# Fitting a minibinder to a MarR family regulator

How does a small protein grip a surface that is oily in some places and charged in others? Nonpolar groups favor burial, while charged groups pay a price for leaving water unless they find a partner. Our target, a MarR family winged helix-turn-helix transcriptional regulator from an unclassified Planococcus, presents both kinds of chemistry to a 69-residue helical minibinder.

Target sequence: MENITVKTKLDQFFEKSQSLERIYEEYALSKGLTYMSFTVLGIIYDNPESCTQKLIVDRSLYTKQSVNLIIKSFWQDGYVELKEDPADRRNKKIYFTGKGRIYADEVIGKLQNVEKQAMEQLSDDQWEQLLQMVDVFEKKFLSGMADLLSSNA

Starting binder: SRPLDPKEALLLFLLVFIQFAKREGDREKYESAVRRFARHSGVSPEAIRKDPEKAFRDIIRRHDEQARQ

All structures and binding effects here come from computation rather than measurement. Each trial makes substitutions in the binder and is compared with the working design, the best one up to that point.

Trial 1. Does K7P/F17Q compromise binding? Prediction: no, it strengthens it. In the binder's first helix, K7 lies along target R59, S60 and L61 and hydrogen-bonds to the backbone of R59. Proline keeps only the L61 contact, while Q17 touches target F14 as the phenylalanine did. Binder I59 also reaches target L61. Proline often suits the start of a helix, and it removes a positive charge near target R59, though neither effect is isolated here. Both substitutions enter the working design.

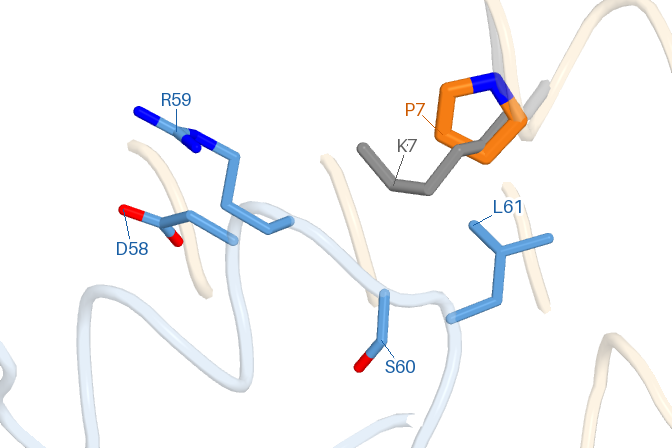
K7P beside target D58, R59, S60 and L61, with the old side chain gray, the new one orange and target residues blue. Only one of the repeated predictions is pictured each time, with dashes for its possible hydrogen bonds; the text counts only contacts that most of the models share.

Trial 2. What happens to binding with S41T? Prediction: binding increases. Serine, in the second helix, only grazes target L61 and Y62, whereas threonine rests against L61. Its extra methyl group plausibly gives that leucine a better nonpolar partner. Binder Q66 also gains a hydrogen bond to the backbone of target Y62. This lone substitution earns the credit and is kept.

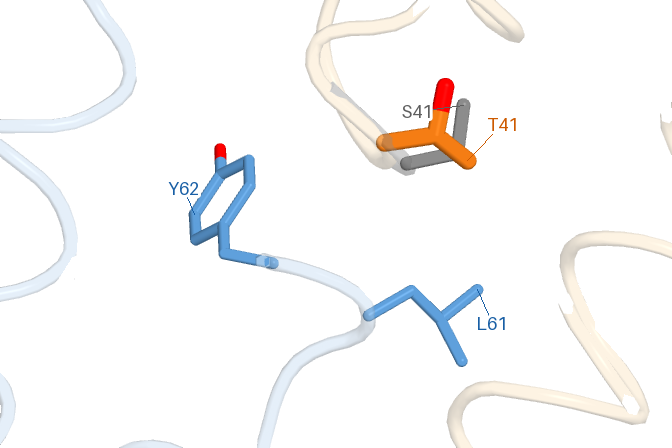
S41T with target L61 and Y62.

Trial 3. Does P7K/L15F/R39Y/Q66N make the association less stable? Prediction: yes, far less stable. The model cannot place this binder reliably, so there are no new contacts to read. In the working design, R39 forms salt bridges with target E21 and E25, which tyrosine cannot do, and Q66 hydrogen-bonds to the backbone of target Y62 and K64. Disturbing either could matter, as could the changes at 7 and 15. The variant is dropped.

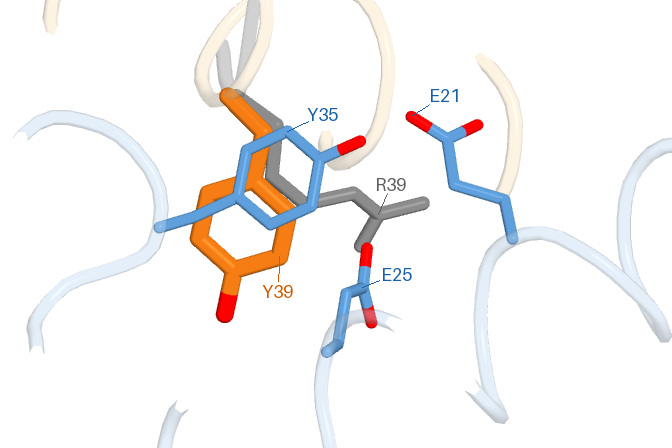
R39Y with target E21, E25 and Y35.

Trial 4. Would H40R/A67E be an upgrade for binding? Prediction: no, a downgrade. Binder H40 both touches and hydrogen-bonds to target E21, and arginine replaces this with a salt bridge. In the fourth helix, E67 keeps its backbone hydrogen bond to target K54 but brings negative charge close to target D58. That repulsion may contribute, or arginine may fit less well beside the binder's R36 and R39. Neither substitution is kept.

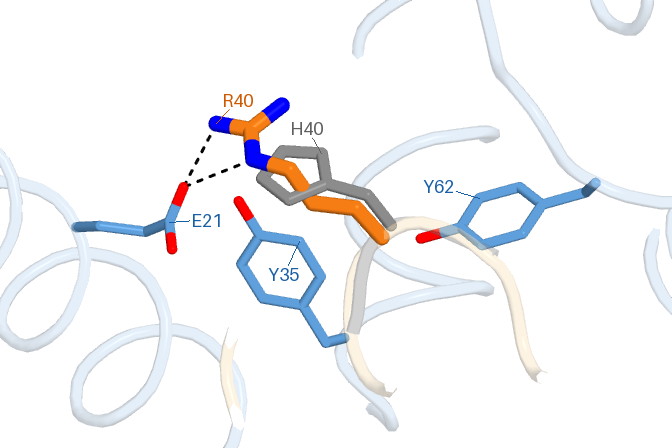
H40R with target E21, Y35 and Y62.

Trial 5. Is the L11F/F13L/V16M variant a tighter or a looser binder? Prediction: much looser. No dependable binding arrangement emerges. All three original side chains make nonpolar contacts: L11 with target L61, F13 with target F14 and F141, and V16 with target F141 and M145. The replacements are nonpolar too, which suggests a problem of shape. The working design stands.

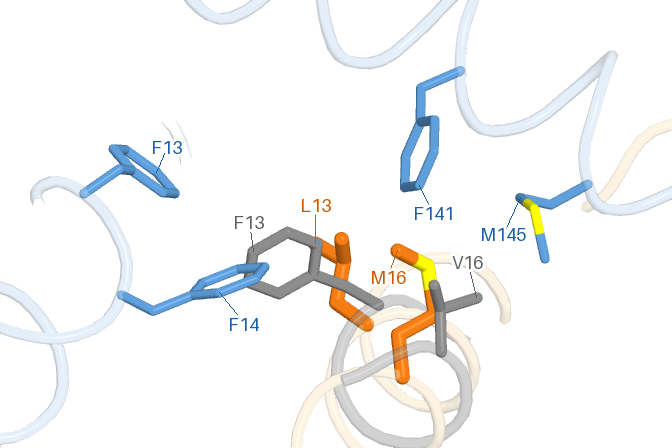
F13L and V16M with target F13, F14, F141 and M145.

Trial 6. What does Q17F do to binding? Prediction: decline. Restoring the original phenylalanine adds target F13 to the existing contact with target F14. An aromatic ring looks like a natural partner for both, so the contacts do not explain the loss. This single reversal does show that glutamine is favored in the current setting, and Q17 stays.

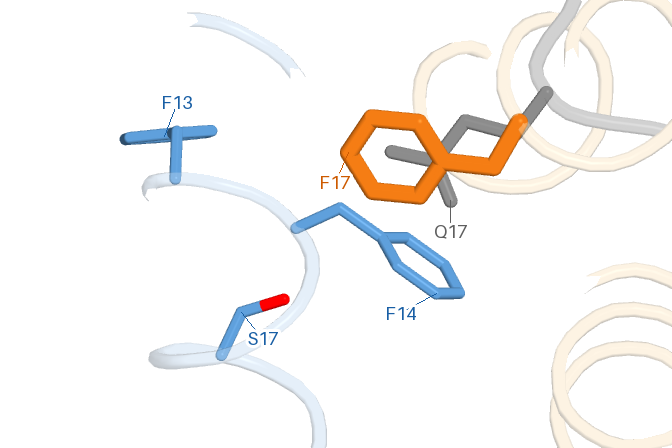
Q17F with target F13, F14 and S17.

Trial 7. Does A9T/F20I/R27T weaken binding? Prediction: no, binding improves. Binder A9 touches target L142, and the larger threonine reaches target E138 as well. I20 brushes target L10 where phenylalanine had no consistent partner, and position 27 has none before or after. Threonine, part polar and part nonpolar, seems suited to a spot between a glutamate and a leucine, but the gain belongs to the set. All three carry forward.

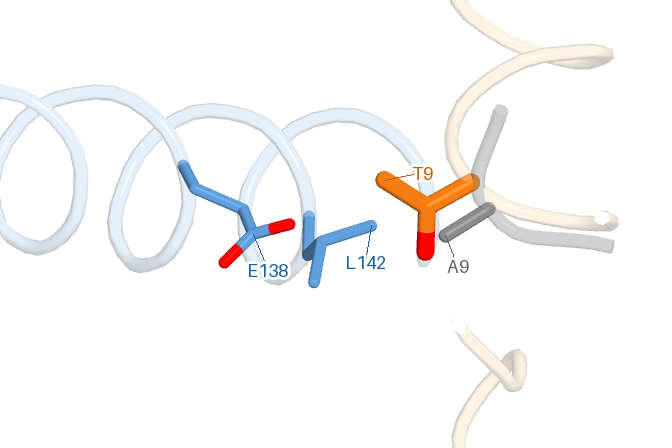
A9T with target E138 and L142.

Trial 8. How does binding respond to E8I/F13W? Prediction: binding decreases. Position 8 only skims target L61 with either side chain. Tryptophan at 13 keeps target F13 and F14, gains S17 and F141, and loses L10. Farther away, binder H63 loses target L61 and binder Q66 loses target T63. The larger ring may nudge the binder out of position. Both substitutions are discarded.

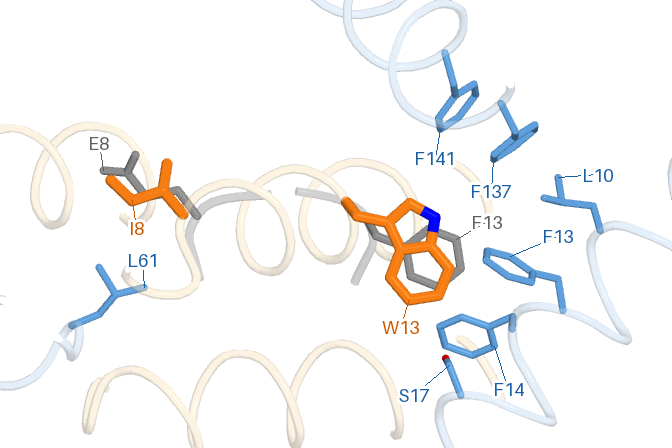
F13W and E8I with target L10, F13, F14, S17, L61, F137 and F141.

Trial 9. Is the complex less stable with P7Q/F13M/E24D/R36M? Prediction: yes, stability falls. Q7 adds a contact with target R59, M13 trades target L10 and F13 for F141 and L142, and D24 retains the salt bridge to target K7. The clearest chemical loss is at binder position 36: methionine still touches target Q18 and E21 but gives up arginine's hydrogen bond to S17 and salt bridge to E21. That is a plausible cause, though not an isolated one. Nothing is kept.

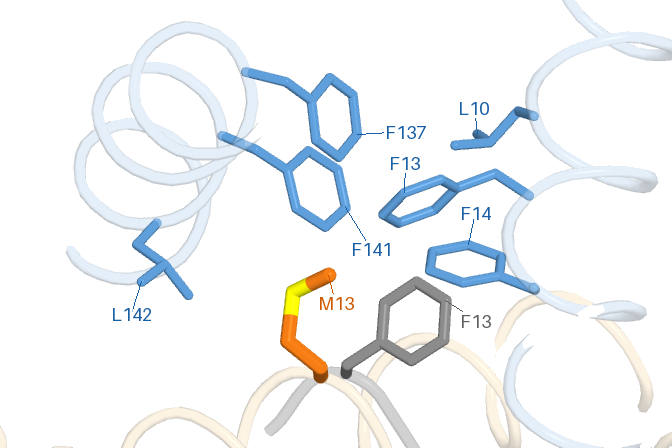
F13M with target L10, F13, F14, F137, F141 and L142.

Trial 10. Would swapping in D5S/F13L/R39Q/Q66E be an upgrade? Prediction: no, a large downgrade. Q39 stays against target Y35 but loses the salt bridges to target E21 and E25. E66 touches only target K64, without glutamine's hydrogen bonds to the target backbone. L13 contacts only target F141, and S5 loses a faint contact with target D58. Removing polar links in separate regions probably adds up. The working design is unchanged.

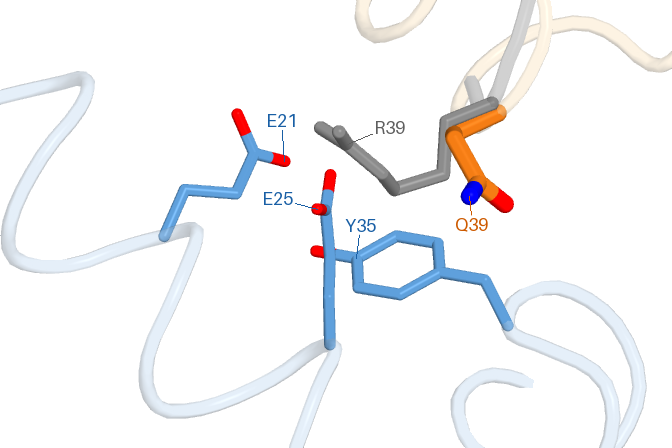
R39Q with target E21, E25 and Y35.

Trial 11. Does F13L/K29T/A67L bind more tightly or more loosely? Prediction: neither; affinity is about the same. L13 again exchanges target L10, F13 and F14 for F141. T29 gives up lysine's salt bridge to target D11, while L67 adds a contact with target D58. Gains and losses may cancel, but leucine at 13 can evidently be tolerated, which points toward its companions in trials 5 and 10. The variant is not adopted.

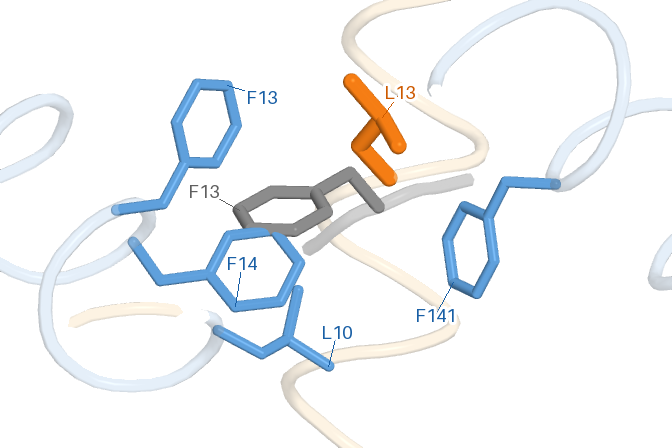
F13L with target L10, F13, F14 and F141.

Trial 12. What verdict describes the binding effect of V16A/K29M/I59V/A67Q? Prediction: improvement. Binder position 29 trades its salt bridge to target D11 for a methionine contact with target F14, a good match of flexible nonpolar chain and aromatic ring. Though smaller, A16 still meets target F141 and M145, and V59 still meets target L61. Q67 preserves the backbone hydrogen bond to target K54. Better nonpolar fit may explain the gain, and all four join the working design.

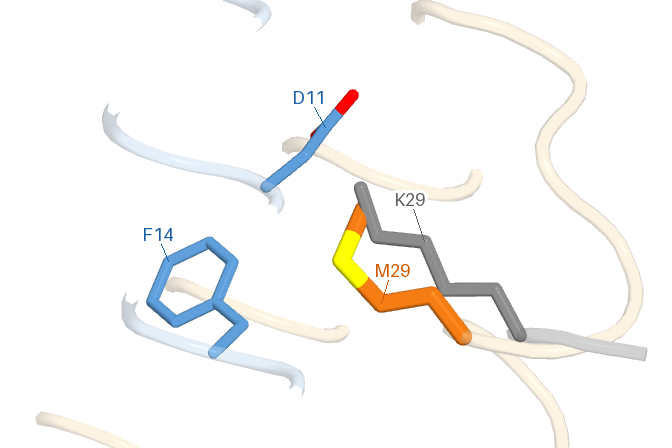
K29M with target D11 and F14.

Trial 13. Is binding compromised by A16Y/E24D/H40W/G42Y? Prediction: yes, severely. Y16 touches target F141 but loses M145. W40 gives up histidine's hydrogen bond to target E21 and its contact with Y35, and only grazes target L61 and Y62. Y42 gains a firmer contact with target M36, and D24 no longer sits near the like charge of target D11. The added rings may simply be too bulky. The set is dropped.

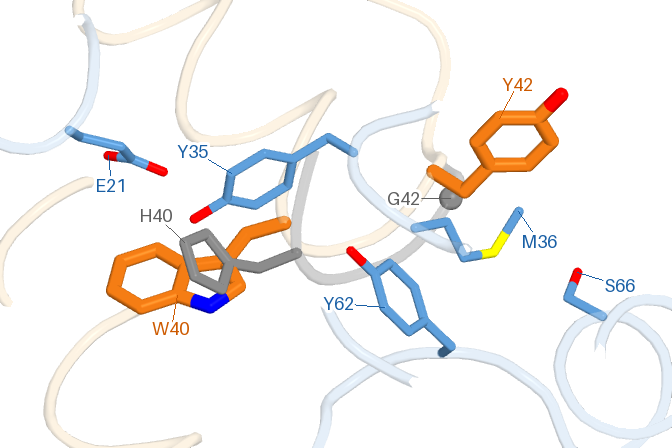
H40W and G42Y with target E21, Y35, M36, Y62 and S66.

Trial 14. Where does binding go with E8A/R39M/E53Q? Prediction: it goes down. M39 lies against target E21, E25 and Y35, filling arginine's place without its salt bridges. Binder R35 picks up a bridge to target E25, apparently not enough to compensate. Q53 keeps target L149 but loses the hydrogen bond to N152, and position 8 remains marginal. The result suggests that charge matters at 39, although the loss at 53 could contribute. None is retained.

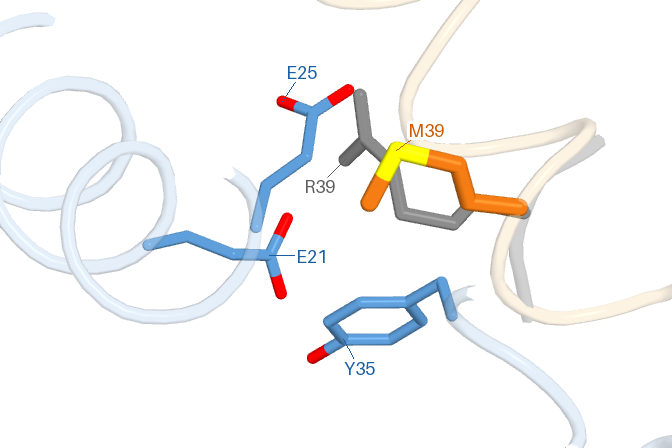
R39M with target E21, E25 and Y35.

Trial 15. Does D5N/F13Y/A16F/Q66D destabilize the association? Prediction: yes, greatly. Y13 and F16 keep their predecessors' target neighbors, and N5 still just brushes target D58. The shorter D66 holds on to target K64 but loses V57, T63 and the hydrogen bond to the backbone of Y62. Crowding at binder position 16 or burial of the new hydroxyl at 13 could add to the cost, though the contacts show neither. The working design stands.

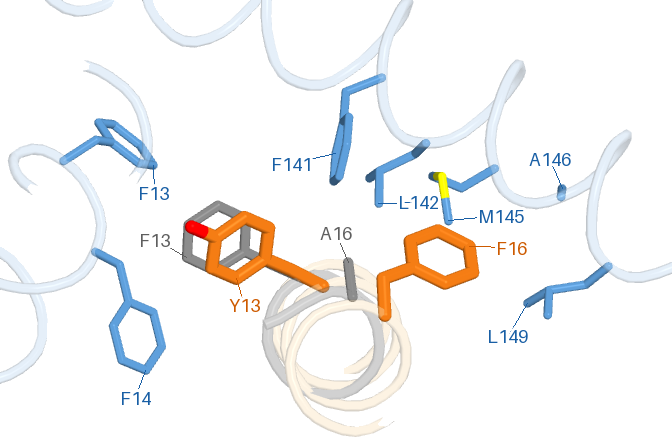
F13Y and A16F with target F13, F14, F141, L142, M145, A146 and L149.

Trial 16. Would I20M/R39V/Q66S count as an upgrade for binding? Prediction: no, a downgrade. M20 touches target F14 just as isoleucine does. V39 keeps target Y35 but loses E21 and E25, while S66 makes only glancing contacts and loses the hydrogen bonds to target Y62 and K64. Both short side chains seem to lack the necessary reach, and valine also lacks the charge. These substitutions are left behind.

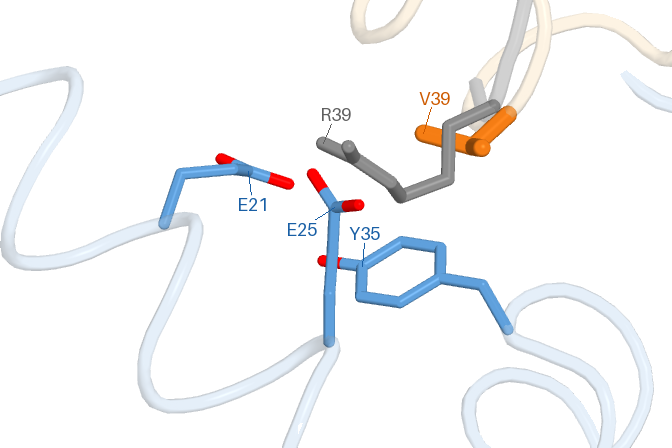
R39V with target E21, E25 and Y35.

Trial 17. Is L12I/E53D/Q67M a tighter or a looser binder? Prediction: looser. I12 retains target L142 and M145, and M67 adds contacts with target V57 and D58. D53, however, loses both target L149 and the hydrogen bond to N152. Aspartate has glutamate's charge on a shorter chain, so lost reach is a reasonable suspect. The variant is not kept.

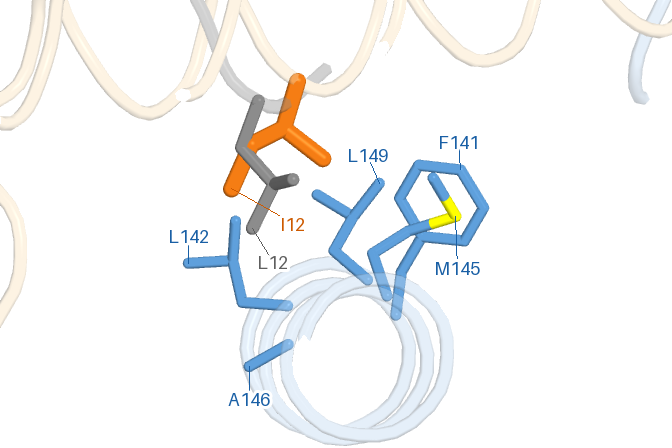
L12I with target F141, L142, M145, A146 and L149.

The best design overall is the one from trial 12, carrying K7P/A9T/V16A/F17Q/F20I/R27T/K29M/S41T/I59V/A67Q. It is predicted to bind far better than the starting design, with a confidently modelled interface.

Final binder: SRPLDPPETLLLFLLAQIQIAKREGDTEMYESAVRRFARHTGVSPEAIRKDPEKAFRDVIRRHDEQQRQ

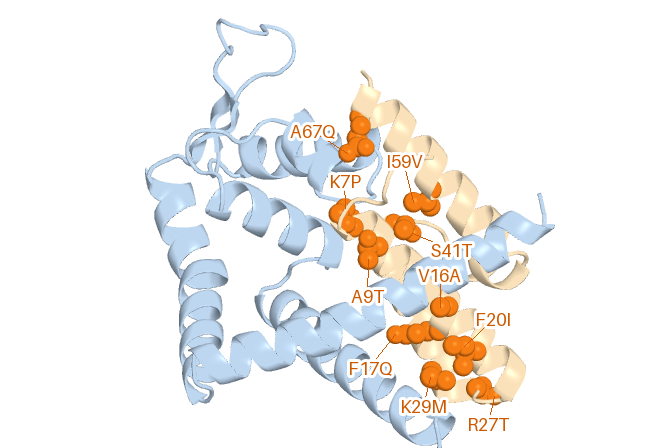
The final complex, with the target pale blue, the binder pale orange and side chains that differ from the start shown as orange spheres.

So what does this target want? On its nonpolar face, formed by target F13, F14, F141, L142, M145 and L149, the predictions favor fit over bulk. Binder T9, L12, F13, L15, A16 and F56 cover this face, with Q17, I20 and M29 gathered around target F14. Position 16 looks best kept small, since every variant with a larger residue there fares much worse. Position 13 can tolerate leucine, and glutamine beats phenylalanine at 17. Target L61 is served by nonpolar contacts from binder P7, L11, T41 and V59, with threonine preferred over serine at 41.

At the polar sites, the predictions favor reach and matching chemistry: binder R36 and R39 for the acidic patch of target E21 and E25, H40 for a hydrogen bond to E21, Q66 for the backbone of target Y62 and K64, and E53 for target L149 and N152. Every variant replacing one of these does worse, though always alongside other substitutions. The modelled results argue against neutralizing those arginines, shortening 53 or 66, putting bulky rings at 16 or 40, and placing an acid at 67 beside target D58.